Interviewer: What surface of the target does this nanobody cover?

Designer: An exposed strand edge and the neighboring helix of a DUF3194 domain-containing protein from the TACK group. All structures and binding effects here are computed judgments of the interface, not measurements.

Interviewer: The target sequence is: MTKDTFTDKLIEELCVLAEKTIRSYIFSKFSISDILYFNITVDAHLLDDGQLTFDVNVELTLHPKFSQNDVEAVINEAVEKCFKELDKRMSNVEFM

The starting nanobody is: EVQLVESGGGLVQAGGSLRLSCVASGIDISDHYMAWYRQPPGNERDWVATIKNNLVMYADSVKGRFTVSRDNAKNTLYLQMNSLEPEDTATYYCWDADNLIWGQGTLVTVSS

Predicted complex (target, then binder):
């Protein structure tokens, strides 16, 4: 396994982890019947300086009984949890 | 005393650029979870970007236009904002998640 192949597989794993974490958090806060629309997009890029960046989009529409503030708060919390999980997973990776 | 102080906000034309600074005093933020949030007029704070070490995460709305960096020697977090749009108009806040501390905010106004 080459380093490029290993890095690609790790990045794919991290994208899956990010989506899973966000999805699990949102479903822990709202029932399926309250969620009118939900979509997550995660794009990852490894930059030349070794910085690993993730571009995250969360689209969430809740039943009208919930305010826009409720939507924004949950998204912010989900993103924070996501970042912590990514950081935790990265801490277990050996770098050469 | 522990503080985060943002600066660099102002009025800019659409398509323009600004660089925001967040200077920390009383704490060393070099290895902290640091983030930028923004609060458009009349709305709640929206997440913009988070950085720790070499890991960075961006909201898709700023993808390719905004860049977070830090200068550990100056204990400072930066937000480089390019290709600004009127929708980017907001008060921008620096957040230290390790200490649960917000800055006071710096206002960015993007005119068309």
């Amino acid at each position: 396994m080459t380093k490029d192949t290993f890095t690609d597989k790790l990045i794919e794993e991290l994208c899956v982890l990010a989506e899973k974490t966000i999805r699990s958090y949102i479903f822990s806060k709202f029932s399926i019947s309250d969620i009118l629309y939900f979509n997550i997009t995660v794009d990852a890029h490894l930059l030349d300086d070794g910085q690993l960046t993730f571009d995250v989009n969360v689209e969430l529409t809740l039943h009208p009984k919930f305010s826009q503030n409720d939507v924004e708060a949950v998204i912010n919390e989900a993103v924070e949890k996501c970042f912590k999980e990514l950081d935790k997973r990265m801490s277990n990776v050996e770098f050469m | 005393e522990v503080q985060l102080v943002e600066s660099g906000g102002g009025l800019v034309q659409a398509g323009g650029s600004l660089r925001l600074s967040c200077v920390a005093s009383g704490i060393d933020i070099s290895d902290h979870y640091m983030a930028w949030y923004r609060q458009p007029p009349g709305n709640e704070r929206d997440w913009v970007a988070t950085i720790k070490n070499n890991l960075v995460m961006y909201a898709d709305s700023v993808k390719g236009r905004f860049t977070v960096s830090r200068d550990n020697a100056k204990n400072t977090l930066y937000l480089q904002m390019n290709s600004l749009e009127p929708e980017d108009t907001a008060t921008y806040y620096c957040w230290d998640a390790d200490n649960l501390i917000w800055g006071q905010g710096t206002l960015v106004t993007v005119s068309s």

With each chain numbered sequentially, not by an antibody scheme, how do they meet?

Designer: The binder's CDR2 pairs backbone to backbone with the target strand at Leu52, Phe54 and Val56. Binder Leu55 and Met57 reach between that strand and the helix, while binder Tyr33, Thr50 and Lys52 gather around the helix's Phe83.

Interviewer: What does L55Y do in CDR2?

Designer: It is predicted to destabilize the complex greatly. Binder Leu55 nestles among target Leu52, Phe54, Phe83, Leu86 and Asp87. With tyrosine, the binder has no reliable placement, suggesting that this mostly nonpolar pocket cannot take a large ring.

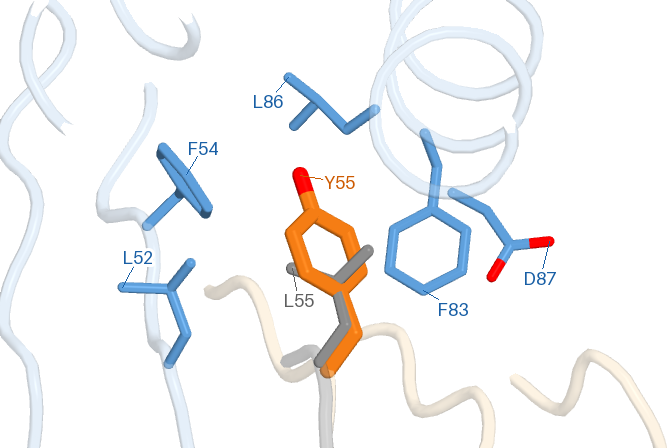
L55Y laid onto the earlier pose, with the old side chain gray, the new one orange, and target Leu52, Phe54, Phe83, Leu86 and Asp87 blue. Dashes in these pictures mark polar contacts in a single prediction; only those that persist from model to model count as bonds in the text.

Interviewer: And T50S, also in CDR2?

Designer: The calculation strongly disfavors it. Binder Thr50 rests against target Phe83. Serine keeps the hydroxyl but lacks the methyl group, which may supply that packing, though the variant's structure is too uncertain to tell.

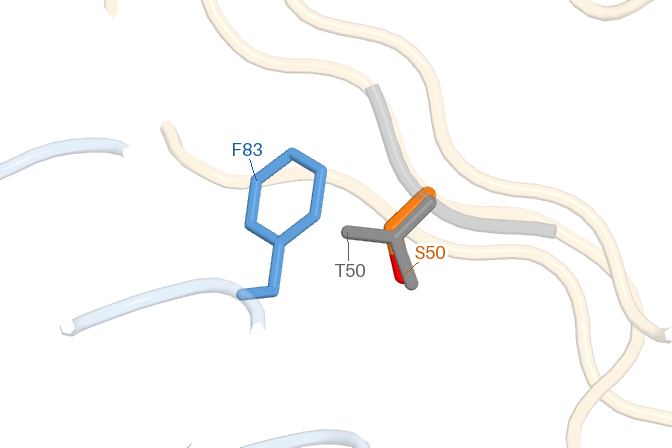
T50S beside target Phe83.

Interviewer: What about Y33F in CDR1?

Designer: This variant is more likely to bind, by the model, and becomes the working design. The ring still lies against target Phe83 and Lys84, but the hydrogen bond to Asp87 goes with the hydroxyl. Binder Tyr37 also gains contact with target Asn76. Tyrosine's hydrogen bond seems dispensable.

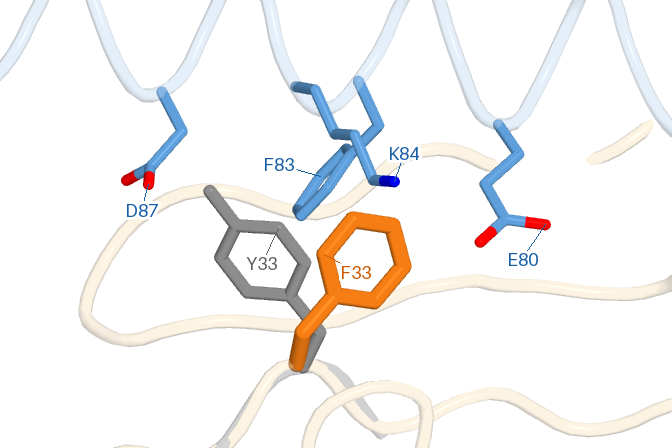
Y33F with target Glu80, Phe83, Lys84 and Asp87.

Interviewer: How does N54L in CDR2 fare?

Designer: It is disfavored by the calculation. Both residues make the same backbone hydrogen bond with target Leu52, so the contacts do not explain the difference.

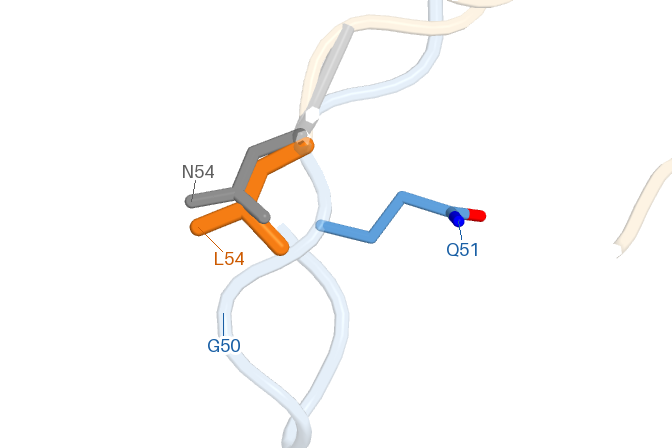
N54L near target Gly50 and Gln51.

Interviewer: What happens with A97M in CDR3?

Designer: It is predicted to destabilize the complex. Alanine only grazes target Glu80, whereas methionine packs against it. Binder Phe33 gains contact with target Asp87, and binder Trp95 a hydrogen bond to target Glu80, while binder Val56 loses target Thr53. Added contacts need not improve a design, and Ala97 stays.

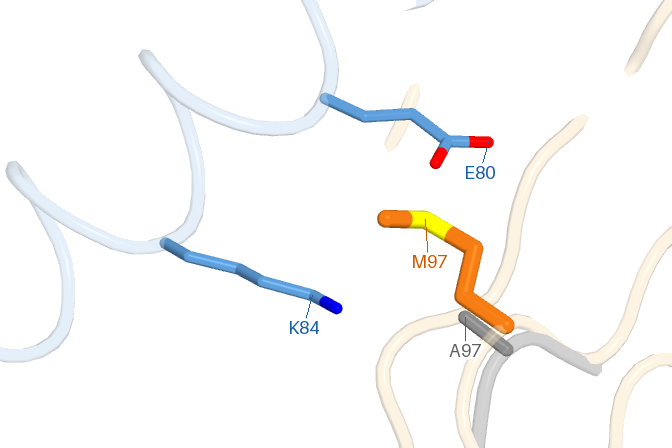
A97M with target Glu80 and Lys84.

Interviewer: And N54Y?

Designer: By the model, it is far less likely to bind. Binder Asn54 pairs with target Leu52 at the end of the strand, and the variant yields no trustworthy arrangement. Asparagine may suit the turn of this loop better than either leucine or tyrosine.

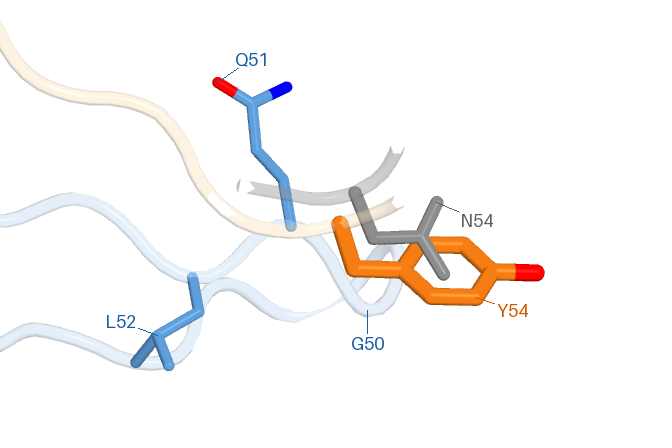
N54Y near target Gly50, Gln51 and Leu52.

Interviewer: What comes of F33Y+N54L+V56A?

Designer: The combination is heavily disfavored by the calculation. Binder Tyr33 keeps target Phe83 and Lys84, and binder Leu54 reaches target Phe6. In CDR2, Ala56 retains the backbone pairing but loses target Thr53. The framework loosens too: Tyr37 and Arg45 let go of target Asn76, and Trp47 of target Val56. N54L was disfavored alone, but each replacement's share here is unknown.

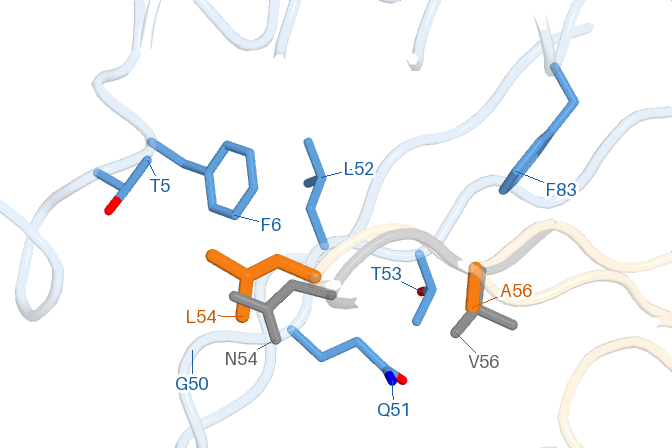
V56A and N54L with target Phe6, Gln51, Leu52 and Thr53.

Interviewer: What does M57F do in CDR2?

Designer: It is predicted to destabilize the complex severely. Binder Met57 threads among target Phe54, Val56, Val79, Cys82 and Phe83. No dependable pose emerges with phenylalanine, whose rigid ring probably cannot follow the path of a flexible chain.

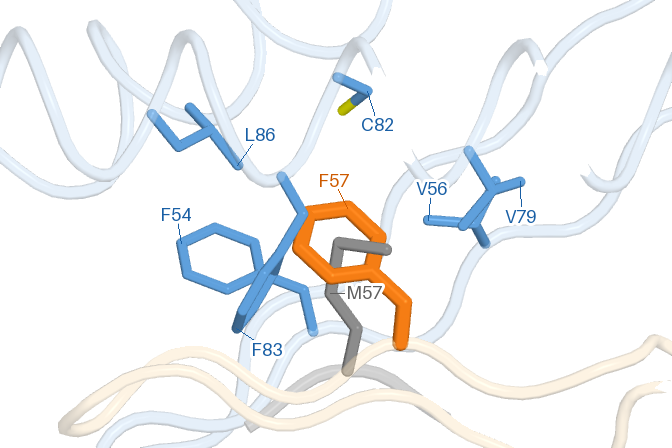
M57F among target Phe54, Val56, Val79, Cys82 and Phe83.

Interviewer: And L55F?

Designer: That variant is much less likely to bind, by the model. Leucine's packing between target Leu52, Phe54 and the helix gives way to an uncertain placement. Since phenylalanine fares like tyrosine, the ring is a likelier problem than the hydroxyl.

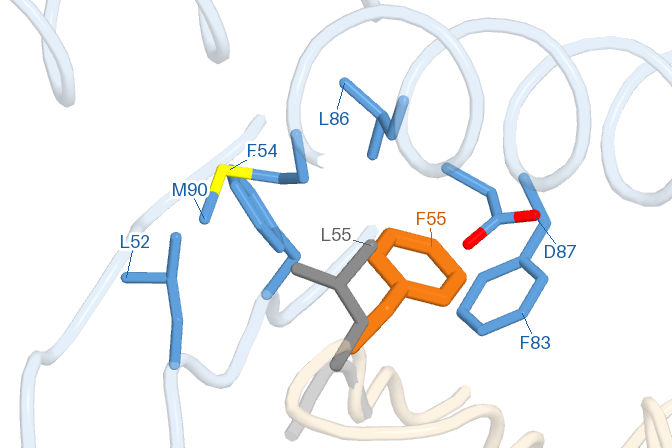
L55F laid onto the earlier pose, with target Leu52, Phe54, Phe83, Leu86, Asp87 and Met90.

Interviewer: How about F33L?

Designer: The calculation favors it, and Leu33 enters the working design. Leucine covers target Phe83 and Lys84 as phenylalanine does, so an aromatic ring appears unnecessary. Elsewhere, binder Trp95 gains a hydrogen bond to target Glu80, and binder Val56 slips off target Thr53.

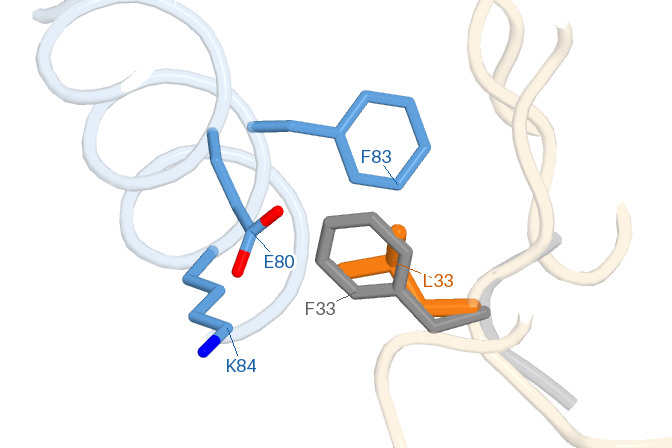
F33L with target Glu80, Phe83 and Lys84.

Interviewer: What is the outcome of L33W+V56F+Y58R?

Designer: A large destabilization of the complex is predicted. Binder Trp33 adds contact with target Glu80, and binder Phe56 with target Thr53. In CDR2, Arg58 trades tyrosine's packing against Thr53 for a salt bridge to target Asp55. The backbone pairing survives, but binder Tyr37 loses target Asn76 and binder Trp95 its bond to Glu80. The extra bulk may shift the binder along the helix, though no single replacement can be blamed.

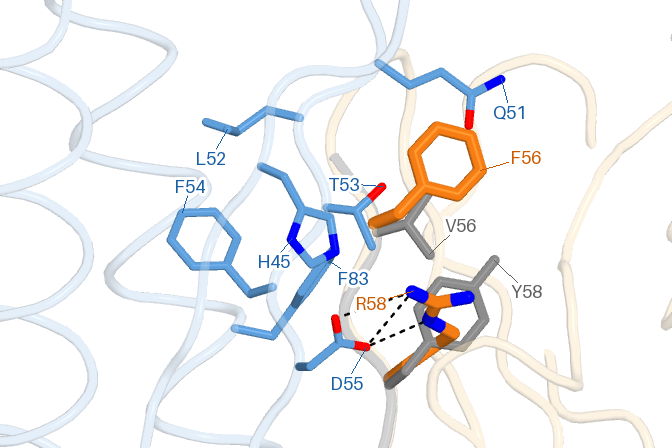
V56F and Y58R with target Gln51, Thr53, Phe54 and Asp55.

Interviewer: And D31E+L33H+A97M?

Designer: Together they are predicted to stabilize the complex, and all three join the working design. Binder position 31, in CDR1, has no lasting target contact either way. His33 keeps target Phe83 and Lys84 and adds a hydrogen bond to Asp87, while Met97 lies across target Glu80 and Lys84. Binder Tyr37 now hydrogen bonds to Glu80, and binder Asp98 forms a salt bridge with Lys84. These polar partners plausibly suit the charged helix face. A97M alone was disfavored alongside Phe33, so the credit belongs to the set.

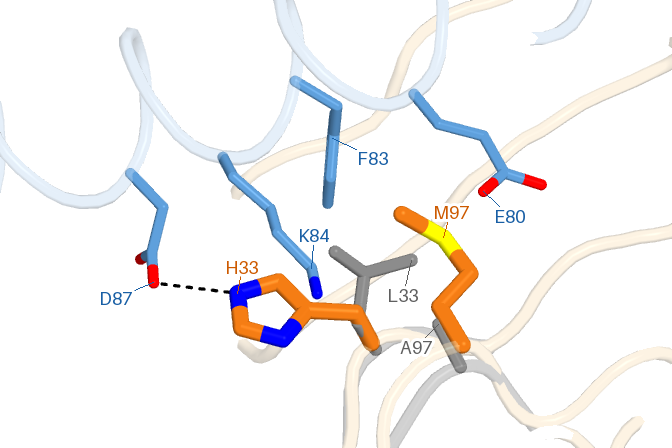
L33H and A97M with target Glu80, Phe83, Lys84 and Asp87.

Interviewer: What about M57W+Y58F+M97W?

Designer: This variant is far less likely to bind, by the model. The original residues occupy the strand-helix groove, touch target Thr53, and cover target Glu80 and Lys84, respectively. Their replacements cannot be placed with confidence. Crowding at binder position 57 would fit the M57F result, but this variant does not isolate it.

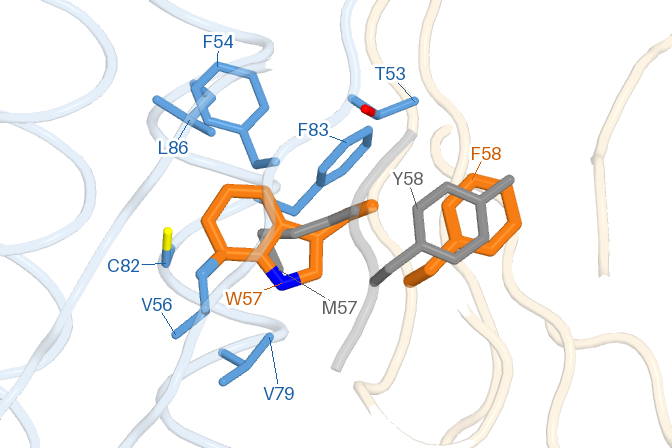
M57W and Y58F with target Thr53, Phe54, Val79 and Phe83.

Interviewer: And M97W alone?

Designer: It is strongly disfavored by the calculation. Tryptophan keeps target Glu80 but gives up Lys84. Binder His33 also loses its packing and hydrogen bond with target Asp87, and binder Tyr37 parts from target Asn76. The broad ring may disturb how its neighbors meet the helix.

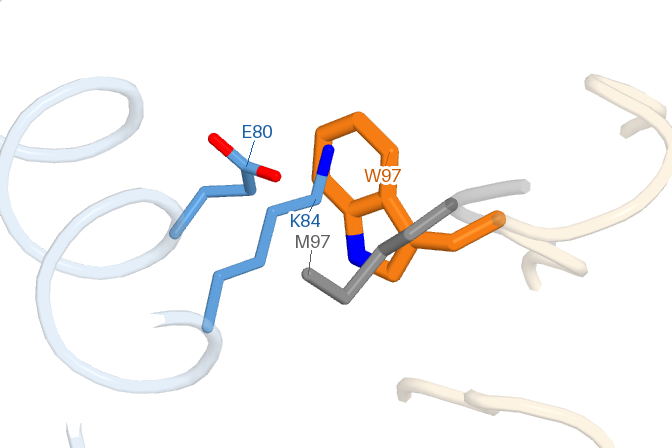
M97W with target Glu80 and Lys84.

Interviewer: How does M57L fare?

Designer: It is predicted to destabilize the complex greatly. Leucine retains target Phe54, Val56 and Phe83 and picks up Leu86, but misses Val79 and Cys82. Binder Val56 regains target Thr53, while binder Leu55 loses target Leu52. Being nonpolar seems insufficient without methionine's reach and unbranched shape.

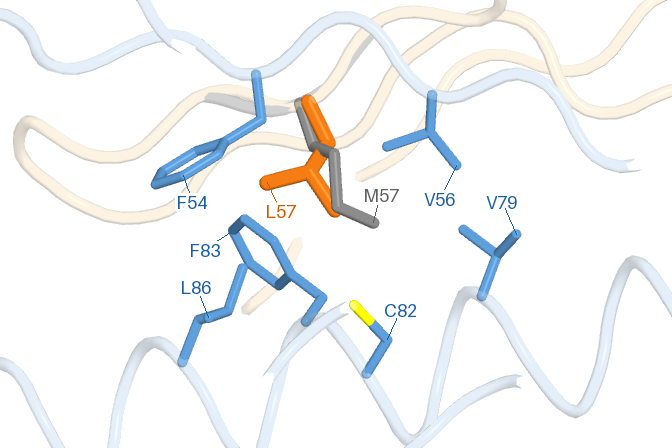
M57L among target Phe54, Val56, Val79, Cys82, Phe83 and Leu86.

Interviewer: What does I51L do in CDR2?

Designer: The variant is about as likely to bind as the working design, by the model, so Ile51 stays. Either side chain merely brushes target Phe83, which may be why the exchange matters little.

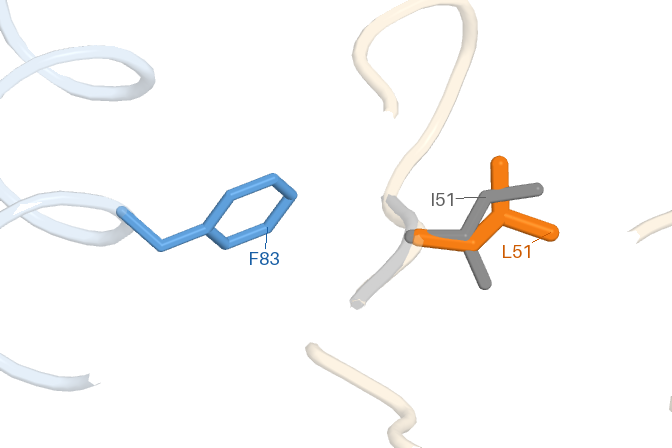
I51L near target Phe83.

Interviewer: And M57R?

Designer: The calculation disfavors it sharply, and no credible pose remains. Arginine is long and flexible, but it would presumably bury a charge where methionine meets target Phe54, Val56, Val79, Cys82 and Phe83.

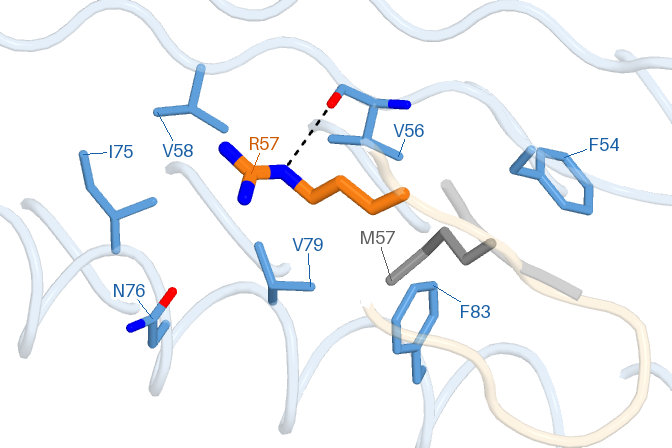
M57R with target Phe54, Val56, Asn76, Val79 and Phe83.

Interviewer: Which design comes out best overall?

Designer: The one carrying D31E+Y33H+A97M relative to the start, which it far surpasses in modelled likelihood of binding. Its predicted interface is confident, and its sequence is: EVQLVESGGGLVQAGGSLRLSCVASGIDISEHHMAWYRQPPGNERDWVATIKNNLVMYADSVKGRFTVSRDNAKNTLYLQMNSLEPEDTATYYCWDMDNLIWGQGTLVTVSS

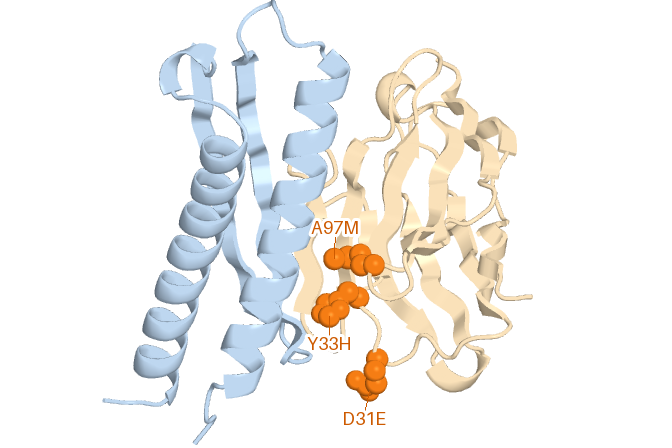
The final complex, with the target pale blue, the binder pale orange and the side chains of D31E+Y33H+A97M as orange spheres.

Interviewer: What does this target want from a binder?

Designer: The predictions favor backbone pairing along the target strand through binder positions 54, 56, 58 and 60, with Leu55 and Met57 filling the nonpolar groove. Binder Thr50 and Lys52 flank target Phe83, with Lys52 also forming a salt bridge to target Asp87, and framework Trp47 lies against target Val56 and Val79.

On the charged helix face, they favor a moderately sized residue at binder position 33 that covers target Phe83 and Lys84. Leucine serves, and the best combination has histidine reaching target Asp87, with binder Tyr37, Trp95, Met97 and Asp98 engaging target Glu80 and Lys84.

In the binder, they argue against aromatic rings at 55, aromatic, branched or charged side chains at 57, serine at 50, leucine or tyrosine at 54, and tryptophan at 97.